How does a small protein grip a surface where greasy side chains sit among charged and polar ones? This site on aspartate ammonia-lyase combines strands bearing leucines and a tyrosine with loops carrying a phenylalanine and acidic residues. Covering the nonpolar parts releases water favorably, but any polar group buried along the way needs a new partner.

The target sequence is: MKTPQWIKKLGGHAGELYVAAELSKRGISNSLLTENFSHDDILAGNKDGTELCYIQVKSCHPDLSHAFILKESEEGWVNAPDNQFVVFVWLGSPKKSESPRFWIATKKEVGEACIRQYHGTKNWERRLTMEKGLNPAWENNWDVFKKYMP

The starting minibinder, 94 residues long, is: HRRPRRPSLDEPDGRRLKDALLELINTINNPKSTPADVDAAVDRLMDVALEVGAPIEALRDLVGVAELMGDDERLAPIAARFKRRVLAEIARGQ

Here is the predicted structure of the unmutated complex.
Amino acid sequence: MKTPQWIKKLGGHAGELYVAAELSKRGISNSLLTENFSHDDILAGNKDGTELCYIQVKSCHPDLSHAFILKESEEGWVNAPDNQFVVFVWLGSPKKSESPRFWIATKKEVGEACIRQYHGTKNWERRLTMEKGLNPAWENNWDVFKKYMP
Amino acid sequence: HRRPRRPSLDEPDGRRLKDALLELINTINNPKSTPADVDAAVDRLMDVALEVGAPIEALRDLVGVAELMGDDERLAPIAARFKRRVLAEIARGQ
């Protein structure tokens, strides 16, 4: 047995909490949505609630996996509205006292990356890692959320 | 008629709820939307939530959504009504 299910669920929850904290530090209002809305998602917006965005969090626990897994359906994200984002969270290993790392992209950018890198491949080959697929320009690019900042 | 709350939603019903939420968000963000358009989108979201038997946790999430919808004049009354309606549904299920 490699990984109990409860450990996988806590990893997803940890990623959401990290992203919510980073948004909060930048003055971006946010609310965590539970998996009852399908996935680990965050609704965020400016102070007045007149500009809202939807953020999907994808977490990777390095003690469990080396990669973020993408699905074939995510190629359709090339048509996603501009107010939909993905934050990839590499959680870091508590065994090594590592801090989390973040990559921020629009869903459209992720869809474009999926098509460019994985068009025609099978789902199990669709992986993003720091060495392959994750655009370095996405790392810590919280400025894409500038429209929602005070 | 009220539907019983479920302990969780399957993927299709979770997607129905998410789609209604995204419709509300898009309506709020659209500068051509009237307050009536936003209010109608809130009503549609609540209708879906009740139809699918949204779990207590999902209803609590909708309180958070209502709290994000603040507005000095345009959206604040709608957000307040939305929040009151969600809280009433939470109370009925207890």

The structures and binding effects described here may be plausible, but all are computed rather than measured. Each candidate is made from the best design so far, the baseline, and compared with it. Substitutions always refer to the binder.

The first candidate is L62V+D71A, both in helix 3. L62 rests against target F37, while D71 grazes target D48. The modelled interaction gets stronger, and this becomes the baseline. A71 settles against D48, whereas V62 hardly reaches F37. Relief of repulsion between the aspartates is a plausible cause, though this pair cannot separate the effects.

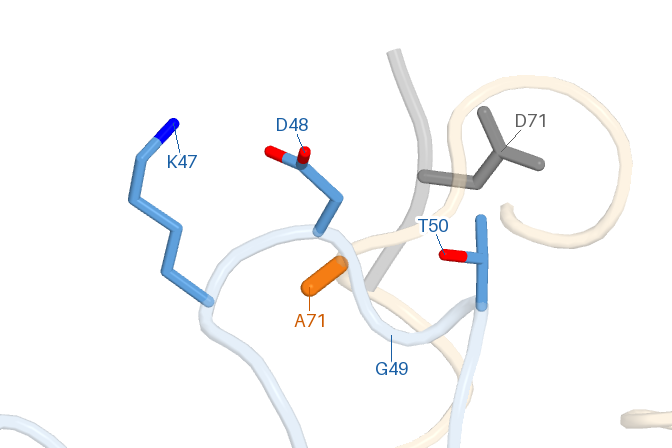
D71A near target D48 and G49, with the old side chain gray, the new one orange and target residues blue. Each close-up shows one of several predicted models, with close polar atoms joined by dashes; some don't hold up in repeat predictions, and the text doesn't count them.

Next comes I25V+D61E. In helix 1, I25 touches target L43 and L52; in helix 3, D61 meets target L33, T34 and F37 and hydrogen bonds to T34's side chain and backbone. The pair is predicted to be damaging and is dropped. Both new residues keep those partners, so the contacts leave the loss unexplained.

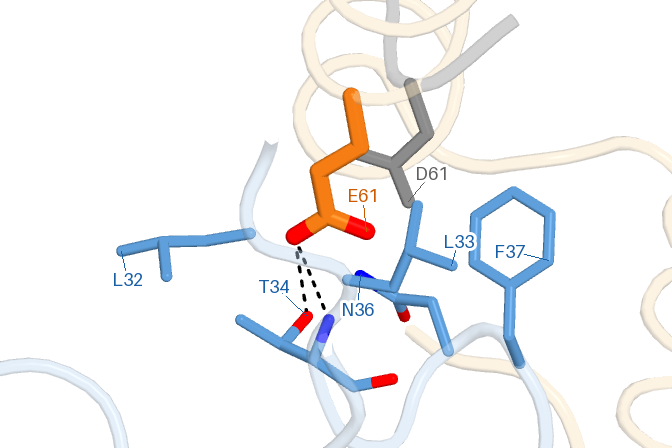
D61E beside target L33, T34 and F37.

K18A+L22A changes two helix 1 residues that lie against target Y54. K18 also forms a salt bridge with target D41, close to the target's positively charged K107. The modelled interaction gets much weaker, and no reliable bound arrangement emerges. Alanine probably gives up both charge pairing and cover for the tyrosine, but neither substitution can be blamed individually.

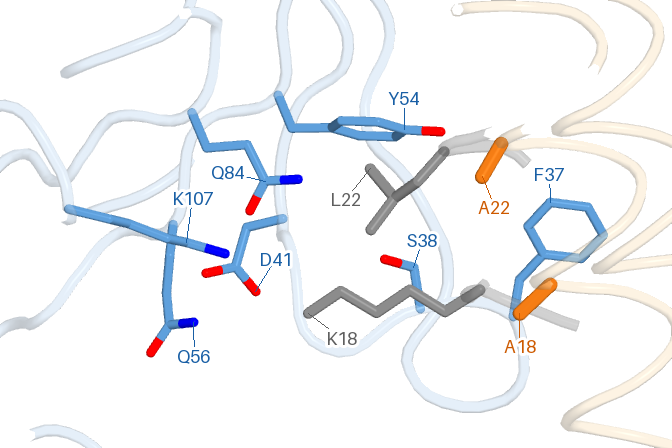
K18A+L22A with target D41, Y54 and K107.

I25V now appears alone, at the position touching target L43 and L52. It is predicted to be tolerated, with essentially no change, and the baseline keeps isoleucine. Valine reaches both leucines. This points to D61E, alone or in combination, as the earlier problem, perhaps because a longer side chain fits less comfortably against target T34.

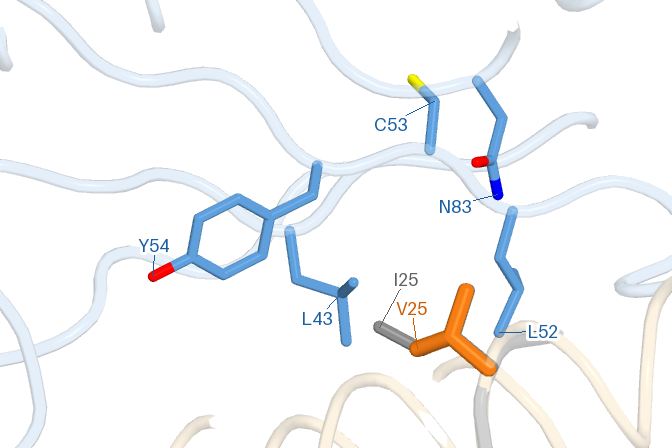
I25V next to target L43, L52 and Y54.

Farther along helix 1, I28Q replaces an isoleucine that leans on target L52. It is predicted to be severely damaging. The binder can no longer be placed with confidence, which suggests that a polar amide is a poor replacement for this hydrophobic contact.

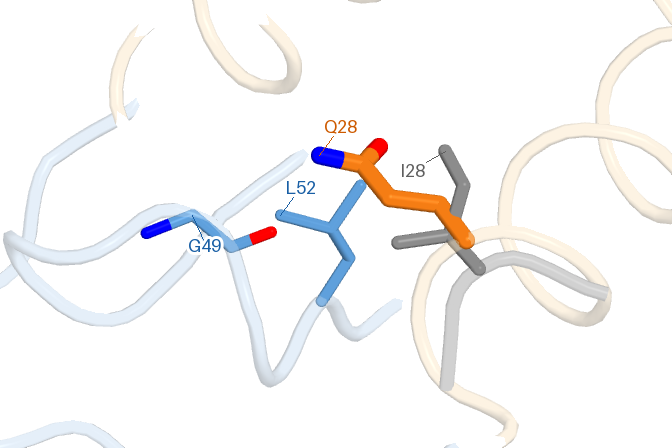
I28Q near target G49 and L52, with the variant overlaid on the baseline's pose.

V62L returns the starting residue to a spot where valine only brushes target F37. The modelled interaction gets stronger, and leucine is carried forward. It presses against the ring again, probably thanks to its longer reach, and binder L68 picks up target S31. The baseline now differs from the start only by D71A, isolating that substitution as advantageous in the predictions.

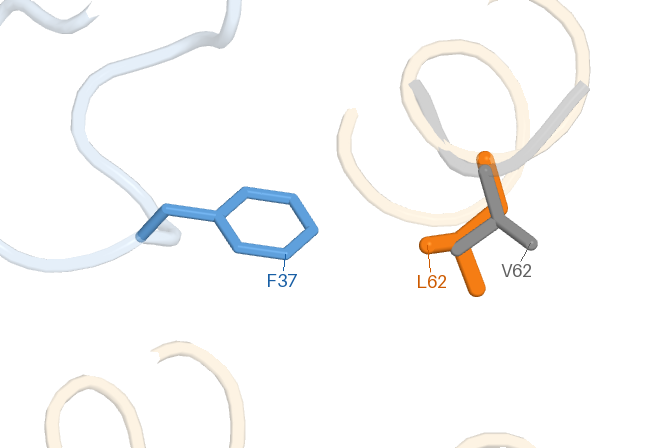
V62L beside target F37.

In V65S, the helix 3 valine that sits on target L43 becomes serine. Here the modelled interaction gets weaker. Serine merely skims target S31, L33 and L43, and binder P55 and A58 lose touch with target N36. A small polar group seems to fit this leucine-lined spot less well than valine.

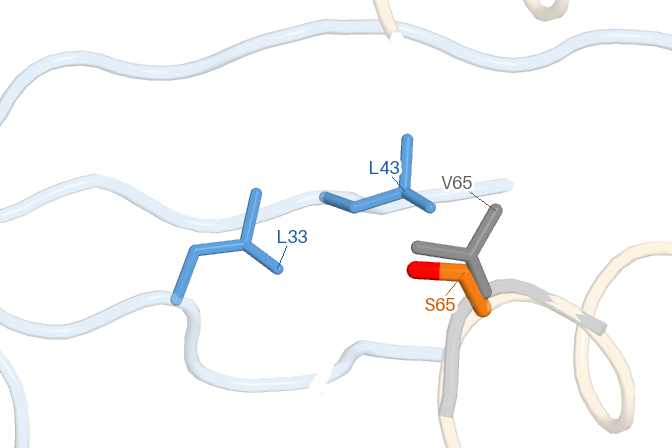
V65S facing target L33 and L43.

A71N+D72L alters the end of helix 3 and the following loop. A71 touches target D48, while D72 shares a backbone-to-backbone hydrogen bond with D48 and contacts target T50. The combination is predicted to be highly damaging, leaving no dependable model of the complex. Either substitution might upset the fit against this target loop.

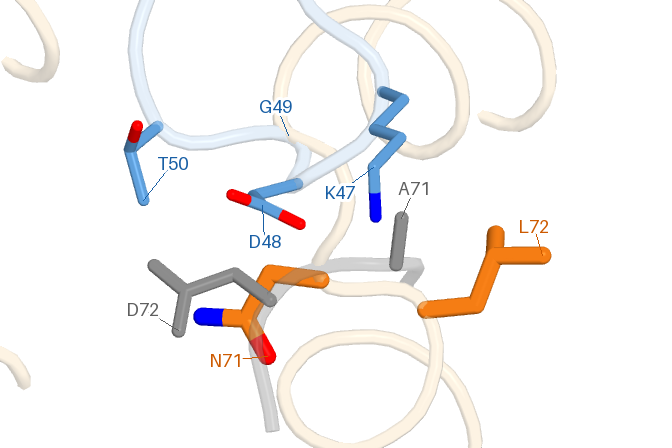
A71N+D72L near target D48, G49 and T50, superimposed on the baseline's pose.

E11L+L62G pairs a helix 1 position that lightly touches target S38 and K71 with the leucine on target F37. The modelled interaction becomes far weaker. Neither new residue holds a consistent contact. Glycine removes the packing on F37 and tends to destabilize helices, making it a reasonable suspect, although E11L may contribute.

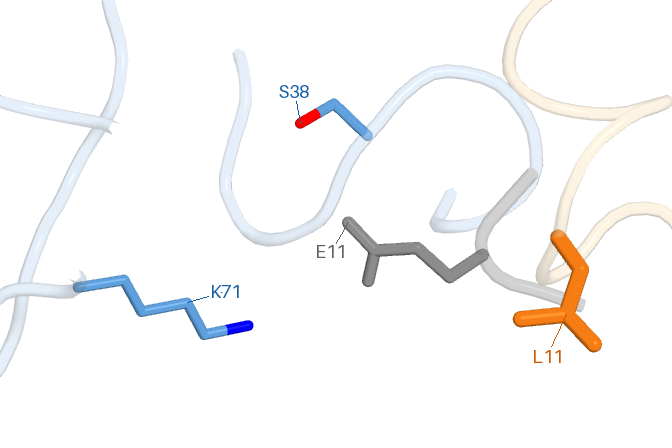
E11L with target S38 and K71.

N29M replaces a helix 1 asparagine that contacts target E51 and L52 and hydrogen bonds to the L52 backbone. The substitution is predicted to be very damaging. Methionine lies against target T50, E51 and L52, but the hydrogen bond disappears, and binder I25 slips off L52. Nonpolar contact apparently cannot replace that bond.

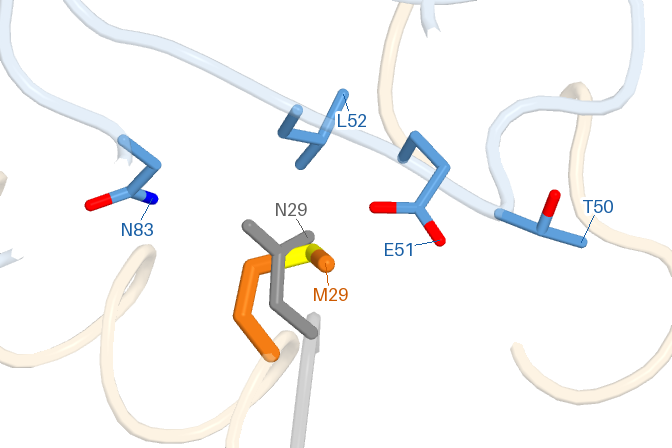
N29M among target T50, E51 and L52.

D72N changes the loop aspartate that touches target T50 and bonds through its backbone to target D48. It is predicted to be advantageous and joins the baseline. N72 instead contacts target G49 and hydrogen bonds to its backbone, while some contacts fade, including binder A71's with D48. Shedding charge near an acidic loop while staying polar may be the benefit; the earlier leucine was also neutral, but had no side-chain hydrogen bond to offer and came with A71N.

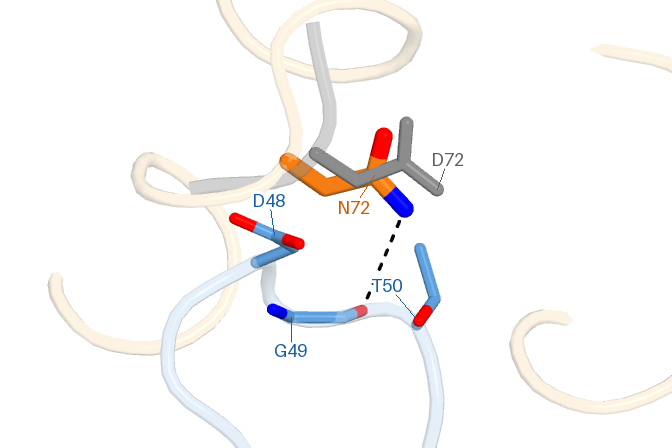
D72N alongside target D48, G49 and T50.

In L9V+L68S, the loop residue L9 starts with a backbone hydrogen bond to target N36, and L68 of helix 3 rests on target N30 and L43. A much weaker modelled interaction results. V9 has only glancing contact with target F37, S38 and H39, as does S68 with target S31 and G49. Uncovering L43 and losing the backbone bond could both matter.

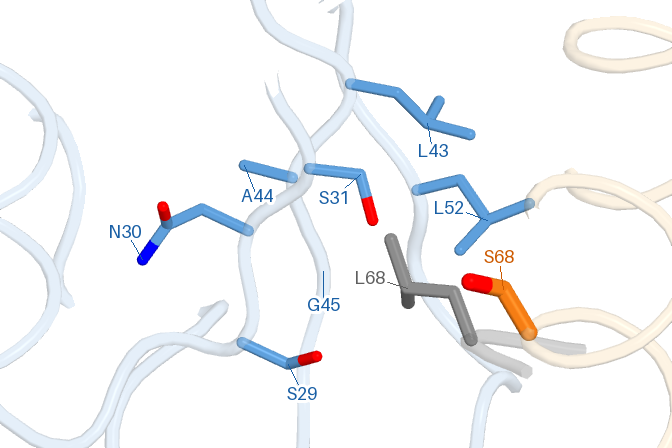
L68S near target N30, S31 and L43.

V65Y puts an aromatic ring in place of the valine on target L43. The modelled interaction weakens sharply. Tyrosine reaches target L43 and L52, but binder L68 loses L43 and binder L9 loses its bond to target N36. Taken with serine, this suggests a space suited to a compact hydrophobic residue, where extra bulk displaces neighbors.

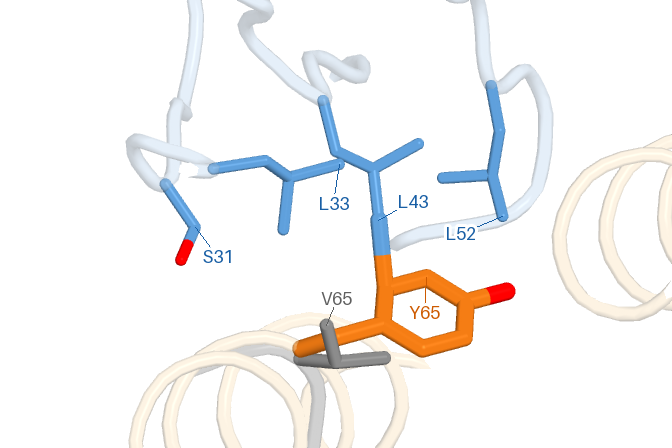
V65Y with target L33, L43 and L52.

N29A revisits the asparagine bonded to the backbone of target L52. It is predicted to be strongly damaging. Alanine loses L52 and just grazes target N83. Both a long and a short nonpolar replacement fare badly, so the amide's hydrogen bond is the likely missing ingredient.

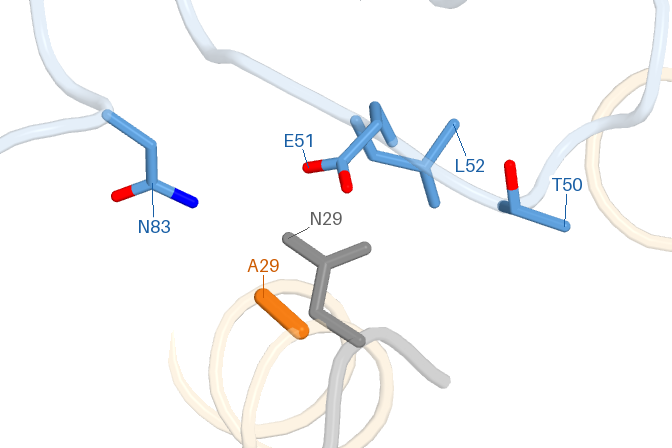
N29A beside target L52 and N83.

L21V+D61Y changes two neighbors of target F37: L21 in helix 1, and D61, which also touches target L33 and hydrogen bonds to target T34. The modelled interaction gets far weaker. V21 has no lasting contact, Y61 lies against target L33, F37 and L43 without bonding to T34, and binder L62 loses F37. Disturbed packing and lost hydrogen bonds probably both count, in unknown proportions.

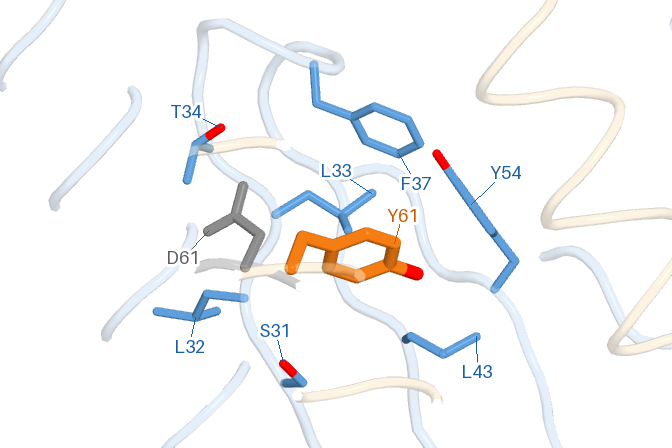
D61Y among target L33, T34, F37 and L43.

The best design overall carries D71A+D72N, and its modelled interaction is much stronger than that of the start, with a confidently predicted interface. Its sequence is: HRRPRRPSLDEPDGRRLKDALLELINTINNPKSTPADVDAAVDRLMDVALEVGAPIEALRDLVGVAELMGANERLAPIAARFKRRVLAEIARGQ

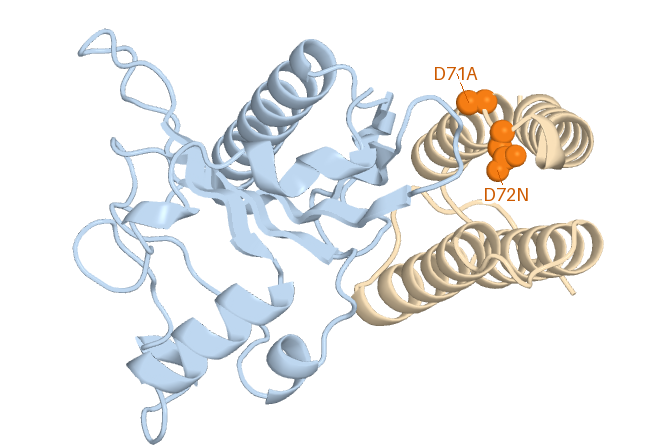
The final complex, with the target pale blue, the binder pale orange and the D71A+D72N side chains as orange spheres.

The predictions favor a hydrophobic face built from helices 1 and 3. Binder L17, L21 and L62 gather around target F37, with leucine preferred to valine at 62. Binder I25, I28, V65 and L68 cover the patch formed by target L43 and L52. Position 25 accepts isoleucine or valine, 28 favors isoleucine over polar glutamine, and 65 does best compact and nonpolar. Binder K18 and L22, tested only together, cover target Y54, and the lysine pairs with target D41.

Around that face, the predictions favor short polar side chains: binder N29 for the backbone of target L52, D61 for target T34, and N72 for the backbone of target G49. Near target D48, they prefer alanine at binder position 71 and asparagine at 72 to aspartates. The things to avoid are negative charge beside that loop, stripping back the hydrophobic face, crowding position 65, and trading a well-placed hydrogen bond for bulk.